The target is an ankyrin repeat-containing protein from Actinomycetes, and the binder is a nanobody (VHH). The site spans several helices and the loops beside them.

Target sequence: MTDMTPAHRAVEMEDLQALRDLLDGGADIHEEYGGLSLLHHAIDVEIDGHNQTGDPLHVDTTAYLLARGADPTRRSGAGTGVSAETTASVAGHWLATCLIEDWKRSHPDGQPDELGR

Starting nanobody: QLQLVESGGGLVQAGGSLRLSCTASGFQAAMGWFRQGPGKEREFVASIKVINGNTNYADSVKGRFTISRDNAKNTLYLQMNSLKSEDTAVYYCAAQWIAGLPFDDPNNPNLYWGKGTRVTVSS

The two are predicted to dock like this:
Amino acid sequence: MTDMTPAHRAVEMEDLQALRDLLDGGADIHEEYGGLSLLHHAIDVEIDGHNQTGDPLHVDTTAYLLARGADPTRRSGAGTGVSAETTASVAGHWLATCLIEDWKRSHPDGQPDELGR
Amino acid sequence: QLQLVESGGGLVQAGGSLRLSCTASGFQAAMGWFRQGPGKEREFVASIKVINGNTNYADSVKGRFTISRDNAKNTLYLQMNSLKSEDTAVYYCAAQWIAGLPFDDPNNPNLYWGKGTRVTVSS
Repeated sequence: MTDMTPAHRAVEMEDLQALRDLLDGGADIHEEYGGLSLLHHAIDVEIDGHNQTGDPLHVDTTAYLLARGADPTRRSGAGTGVSAETTASVAGHWLATCLIEDWKRSHPDGQPDELGR
Repeated sequence: QLQLVESGGGLVQAGGSLRLSCTASGFQAAMGWFRQGPGKEREFVASIKVINGNTNYADSVKGRFTISRDNAKNTLYLQMNSLKSEDTAVYYCAAQWIAGLPFDDPNNPNLYWGKGTRVTVSS
């Protein structure tokens, strides 16, 4: 899709350096494209890539977005969908699920900490 | 709740064309079409992933059917050309709000279904 935002394209291409530069430049960590946040999109890319190719599951884009303050409990589709937490769990992305469970222990009321975690 | 409303089914002559529509009332990560012909199991027809527009088609419809989506209207289309009698079926709009799951399995418990629209291709 030629109208994908630069940050979502960085997630689609798994380009962490571009994603870092965009976030440092003020891109909205909560922005949605196609009804998905950057975090939902990252989980999709990671699990879809694993399922389609058989390559080992990885979690680096998801982990980076959590570190930058993405909220895994926020629902997709401007609140009409499901959370990234639910997405990871149902899709079987066990690495993302583990990271999100750890995030929740650090954020008992659902707020990112001062380091964006 | 996600609601899927199909329209556009009807009677059409073999070799003709028909366009199906499906309007969704909420978010979805992928949408597509399945069909169930007389005495047959429900089978995958076509799908589109919302985030990137990637499409997939059953071999039996490649080159004849085109799936597309209007993101602004949250509306899915299936353009059916060169229709054959074997395309006679109830066509179901389907949607999936969980990214990363396969779409083409009719037994996927995460698929949401419309009520279907009947297409009859007369010879």

The target's helices supply the acidic residues Glu12, Asp44 and Asp48, along with His41, Ile47, Asn51, Thr87, Val90 and Ala91. Its loops contribute Tyr33 through Leu36 and a glycine-rich stretch from Ser76 to Val82. Numbering is sequential along each chain, so it differs from standard antibody schemes. All structures and binding effects here are computed estimates that would need confirming by experiment. Each step is compared with the parent sequence, meaning the best design up to that point.

Step 1, K49F, is predicted to be severely damaging. In the parent sequence, binder Lys49 forms salt bridges with target Asp44 and Asp48, whereas the phenylalanine variant cannot be placed reliably on the target. The likely reason is that an uncharged ring cannot replace a positive charge between two carboxylates. Lys49 stays.

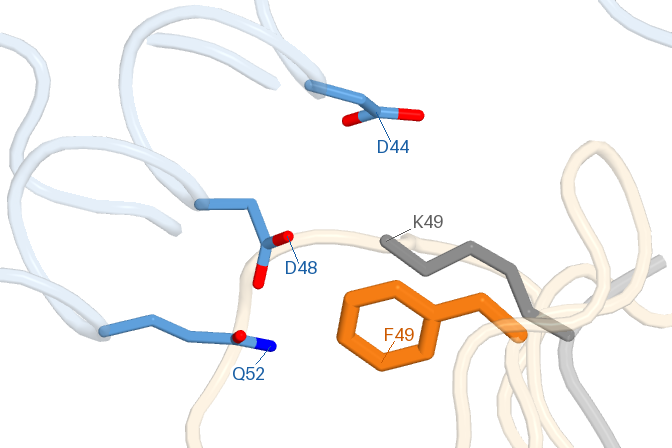
K49F beside target Asp44, Asp48 and Gln52, with the old side chain in gray, the new one in orange and target residues in blue. Each close-up shows one of several predicted models, with close polar atoms joined by dashes; the description keeps to bonds found in a majority of the models.

In step 2, A99R is predicted to destabilize the complex. Binder Ala99 rests against target Asp44, and arginine adds salt bridges to Glu12, Asp44 and Asp48. However, the pose shifts, binder Lys49 loses its bridge to Asp44, and binder Asn52 loses its hydrogen bond to Glu12. Arginine seems to compete for acidic groups that already have partners, so alanine is kept.

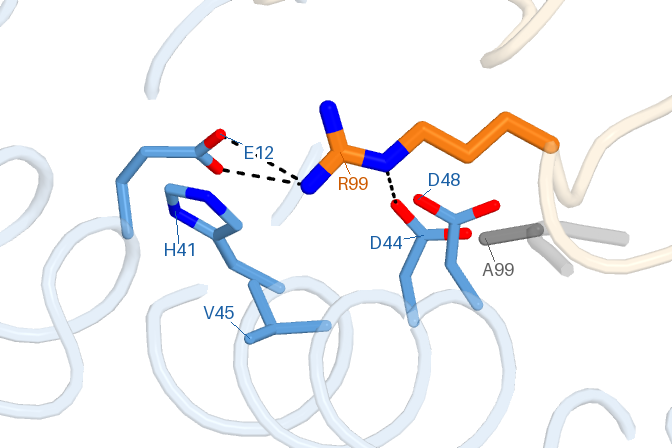
A99R near target Glu12, Asp44 and Asp48, with the old binder laid onto the new pose.

Step 3 makes W97V, which is predicted to be advantageous. Binder Trp97 lies against target Val82, which the valine only grazes, while binder Ala99 gains a contact with target Leu36. Removing the bulky indole may let the neighbouring loop residues settle more comfortably. W97V enters the parent sequence.

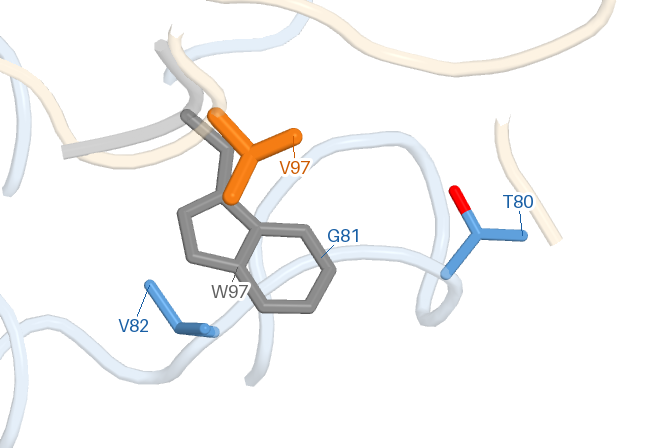
W97V with target Thr80, Gly81 and Val82.

I98M, in step 4, is predicted to destabilize the complex strongly. Binder Ile98 sits against target Val82, Thr87 and Val90, and methionine keeps the valines but lets go of Thr87. Both side chains are hydrophobic, so shape probably matters: isoleucine is branched and compact, while methionine is flexible and costs more to hold still. Ile98 is retained.

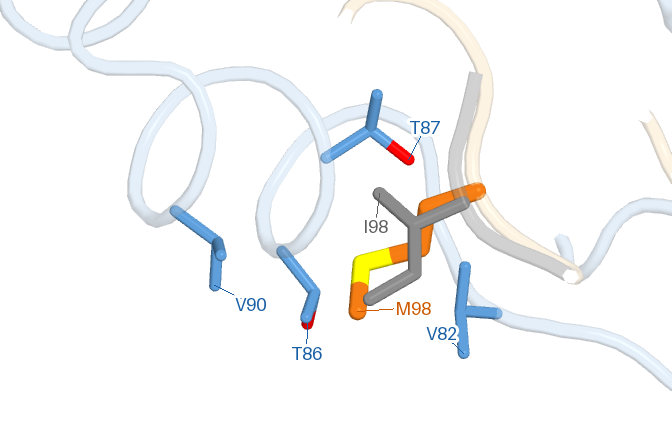
I98M among target Val82, Thr86, Thr87 and Val90.

Step 5 introduces N52R, and the substitution is predicted to be highly damaging. Binder Asn52 hydrogen-bonds to target Glu12. Arginine instead forms salt bridges with Glu12 and Asp48 and touches Val45, so the contacts alone do not explain the result. One possibility is that a long cation is hard to accommodate where binder Lys49 already engages Asp48. Asparagine remains.

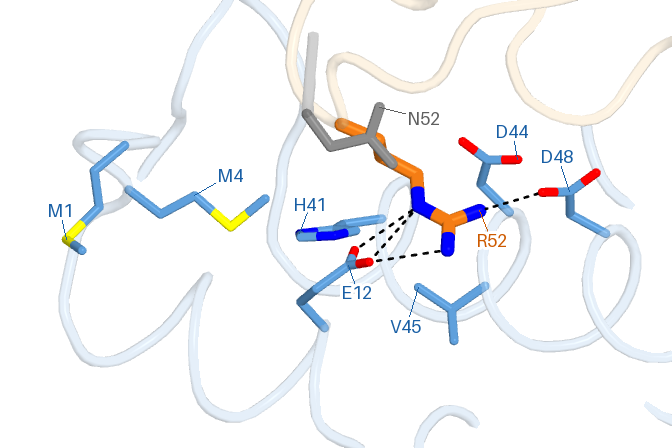
N52R with target residues including Glu12, Val45 and Asp48.

Step 6 combines I98Q and A99H, a pair predicted to be severely damaging. In the parent sequence, Ile98 meets target Val82, Thr87 and Val90, and Ala99 meets Leu36 and Asp44. The variant has no dependable binding geometry. A polar amide on a largely nonpolar patch could be responsible, as could a ring in place of a methyl group, but their effects cannot be separated. Both are dropped.

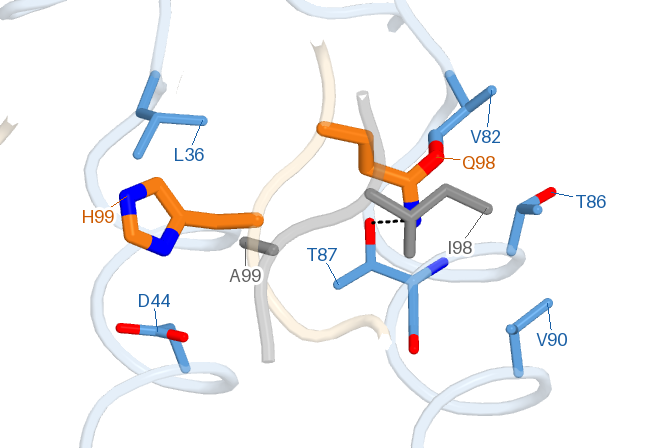
I98Q and A99H near target Leu36, Asp44, Val82, Thr87 and Val90.

In step 7, A29P is predicted to destabilize the complex greatly. Binder Ala29 has no lasting contact with the target. Proline reaches target Leu36, but binder Phe27 comes away from Leu36, Ser76 and Gly77. Proline restricts the backbone and may reshape the loop that presents Phe27, making the new contact a poor trade. Ala29 stays.

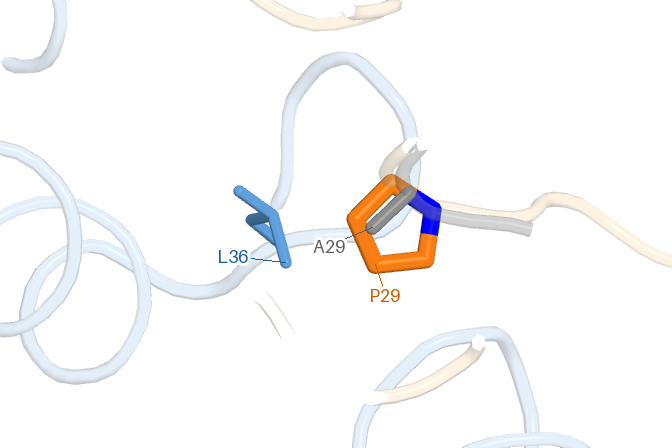
A29P next to target Leu36.

Step 8, L101H, is predicted to be damaging. Binder Leu101 covers target Val90 and Ala91, while histidine holds only Val90. Binder Val97 picks up target Gly81, evidently without making up the difference. A polar ring is probably a poorer match for these nonpolar residues, and the parent sequence is unchanged.

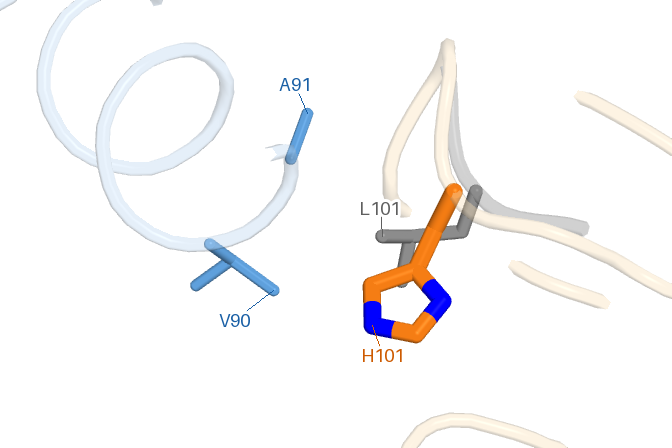
L101H beside target Val90 and Ala91.

Step 9 pairs L101I with P102K, and together they are predicted to stabilize the complex. Binder Ile101 preserves leucine's contacts with target Val90 and Ala91, and Lys102 leans on target Asn51, where proline had no persistent partner. Binder Phe27 and Val97 also gain target Gly81. The benefit could come from the added contacts or from a freer backbone, and this step alone cannot assign it to either substitution. Both are carried forward.

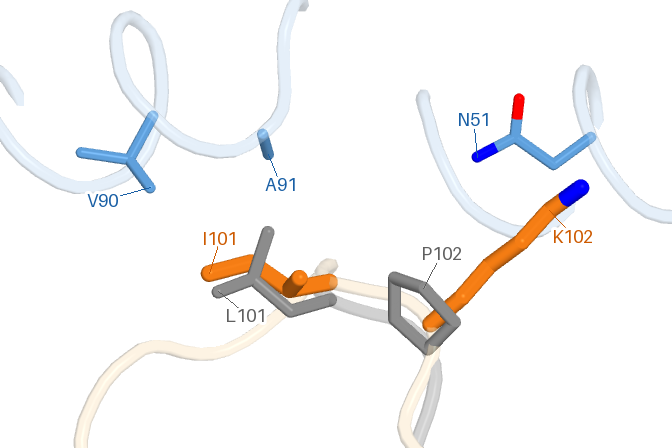
L101I and P102K with target Asn51, Val90 and Ala91.

N54K, in step 10, is predicted to be tolerated, with essentially no change. Binder Asn54 does not consistently touch the target, and lysine forms a salt bridge with target Asp48. Such a bridge may repay little more than the cost of stripping water from the charges and ordering a flexible side chain. The parent sequence keeps Asn54.

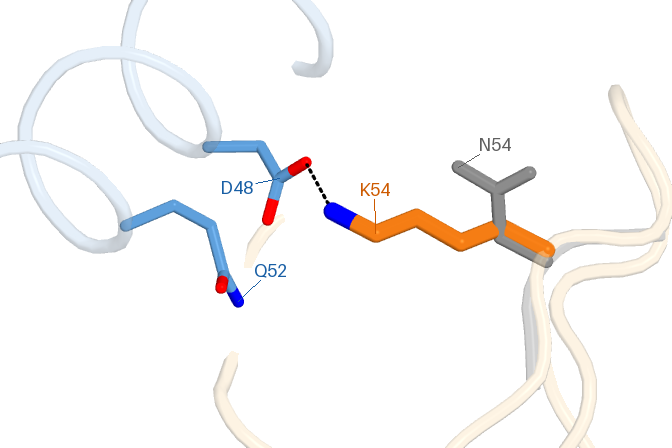
N54K near target Asp48 and Gln52.

Step 11 brings in I98Y and A99F, which together are predicted to be very damaging. Binder Tyr98 exchanges target Thr87 for Thr86, and Phe99 adds target His40 and Thr87 to alanine's contacts. Meanwhile, binder Gly100 loses its backbone hydrogen bond to target Asp44, and binder Val97 and Ile101 part from Gly81 and Ala91, respectively. The two rings plausibly push the loop out of position. Neither is kept.

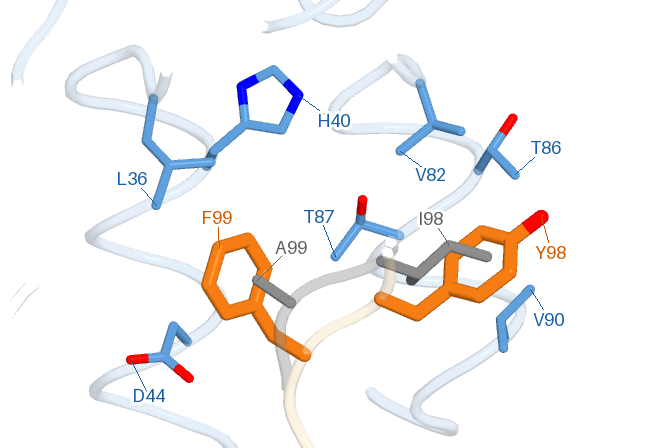
I98Y and A99F among target residues including His40, Asp44, Thr86 and Thr87.

In step 12, Q96S is predicted to be advantageous. Neither glutamine nor serine at this binder position makes sustained contact with the target, and binder Val50, Val97 and Ile101 actually loosen from target Gly34, Gly81 and Val90, respectively. The contacts do not account for the gain, although a smaller residue might suit the base of the binding loop. Q96S joins the parent sequence.

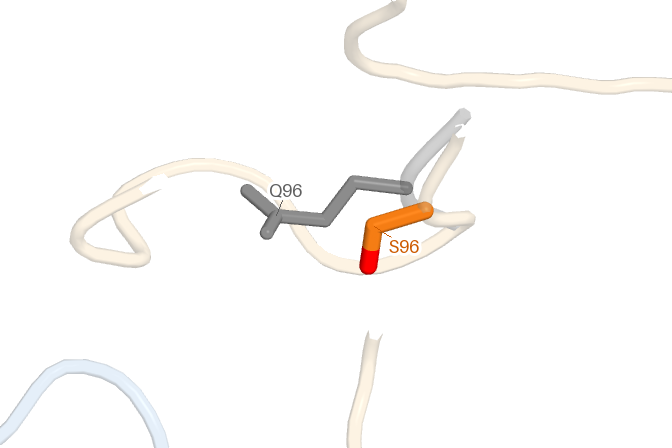
Q96S, with no target residue close enough to be drawn.

Step 13 is N52H, predicted to destabilize the complex. Histidine still touches target Glu12 but lacks the hydrogen bond made by binder Asn52. Taken with the arginine variant, this suggests that the position suits a short amide with the reach and geometry to donate that bond. Asn52 is retained.

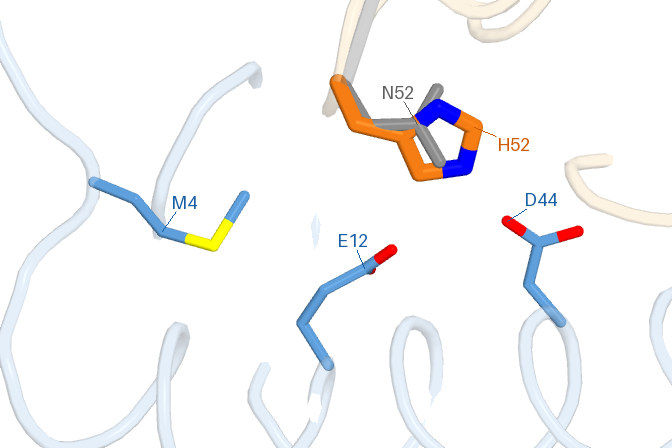
N52H with target Met4, Glu12 and Asp44.

The substitution in step 14, G100H, is predicted to be damaging. Binder Gly100 hydrogen-bonds through its backbone to target Asp44. Histidine keeps that bond and adds contacts with Ile47 and Ala91. Despite some further gains nearby, binder Ile98 loses target Val82 and binder Ala99 loses target Leu36. Making room for a side chain here may disturb those neighbours, and glycine stays.

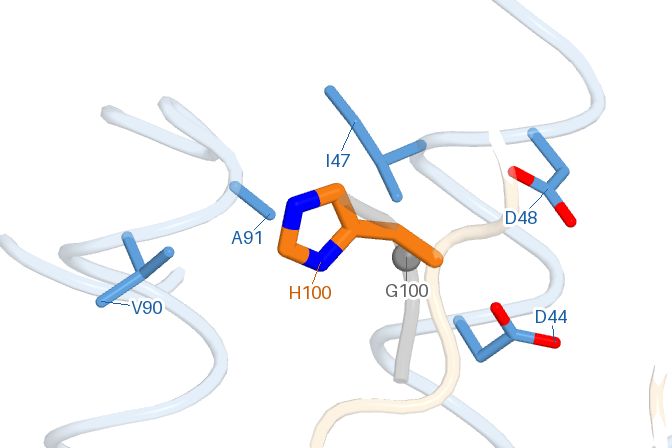
G100H near target Asp44, Ile47, Asp48, Val90 and Ala91.

Step 15 restores leucine with I101L and is predicted to be neutral. Either binder residue only brushes target Val90 and Ala91, and contacts gained by binder Phe27, Val97 and Lys102 bring no net benefit. The similarity hints that P102K mattered more in step 9, although the surrounding sequence has changed since then. Ile101 remains in the parent sequence.

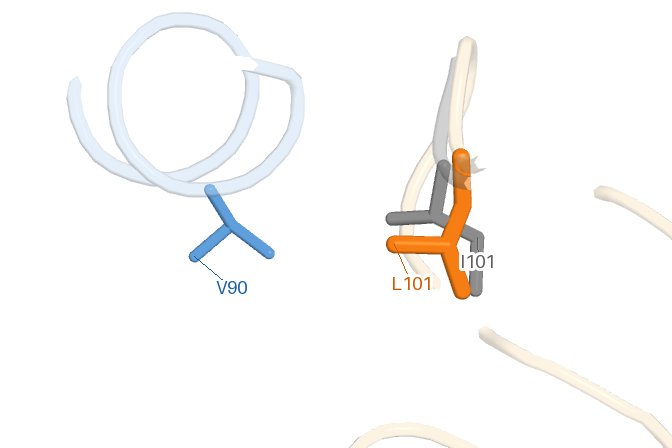
I101L beside target Val90.

In step 16, F27N is predicted to destabilize the complex sharply. Binder Phe27 spreads across target Gly35, Ser76, Gly77 and Gly81, whereas asparagine makes only a glancing contact with Thr80. Glycine-rich loops leave their backbone accessible to a flat ring, and a small polar amide probably cannot cover the same surface. Phe27 is kept.

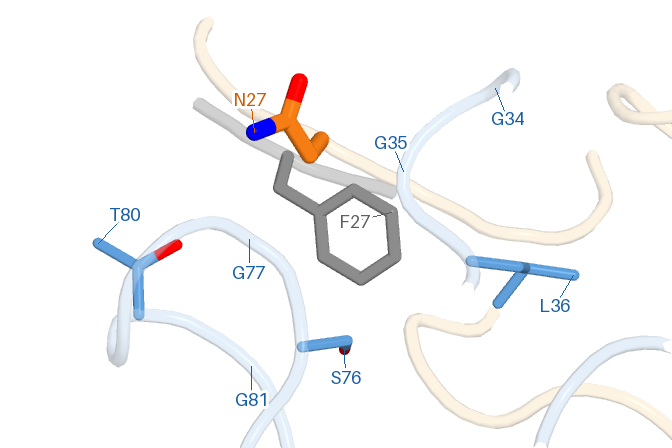
F27N among target loop residues including Gly35, Ser76, Gly77, Thr80 and Gly81.

Step 17 makes I101W, which is predicted to be damaging. Tryptophan presses more fully against target Val90 and Ala91 than binder Ile101 does, and binder Val50 and Val97 gain contacts too. As with G100H, though, binder Ile98 loses target Val82 and binder Ala99 loses target Leu36. The extra bulk appears to compromise more useful contacts nearby, so isoleucine stays.

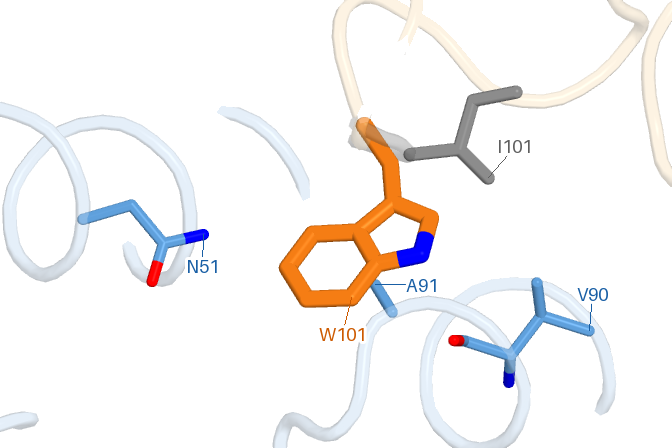
I101W with target Asn51, Val90 and Ala91.

The best design overall is the one from step 12, carrying Q96S, W97V, L101I and P102K. It is predicted to form a far more favorable complex than the starting nanobody, and its interface is modelled with confidence.

Final sequence: QLQLVESGGGLVQAGGSLRLSCTASGFQAAMGWFRQGPGKEREFVASIKVINGNTNYADSVKGRFTISRDNAKNTLYLQMNSLKSEDTAVYYCAASVIAGIKFDDPNNPNLYWGKGTRVTVSS

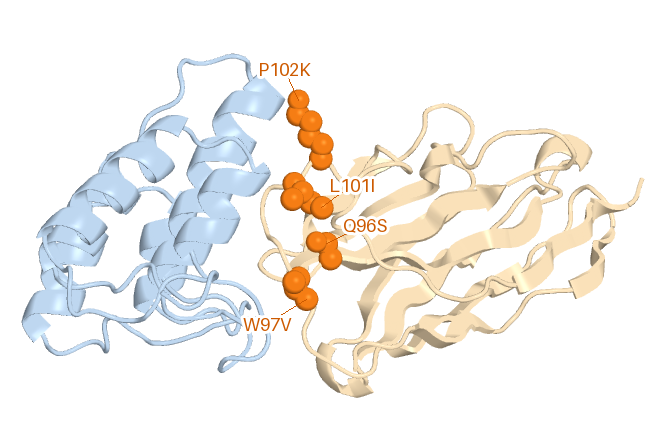
The whole final complex, with the target in pale blue, the binder in pale orange and the side chains that differ from the start as orange spheres.

For this target, the predictions favor a few well-placed polar partners for the acidic helices: binder Lys49 bridging target Asp44 and Asp48, binder Asn52 hydrogen-bonding to Glu12, and the backbone of binder Gly100 bonding to Asp44. Around them, they favor an aromatic ring at binder position 27 on the glycine-rich loops, a branched isoleucine at 98 against target Val82 and Val90, and a small alanine at 99 against target Leu36 and Asp44. Binder Ile51 also lies against target Tyr33, Leu36 and His41, though no substitution tests it. At the margins, the preferred binder residues are the smaller serine and valine at 96 and 97, and isoleucine or leucine at 101 alongside lysine at 102.

The predictions argue against replacing the charge at binder position 49 or the ring at 27, and against proline at 29, larger residues at 52, and added bulk from 98 to 101. An extra salt bridge or a broader contact is not in itself expected to help, particularly when it displaces a neighbour that already fits.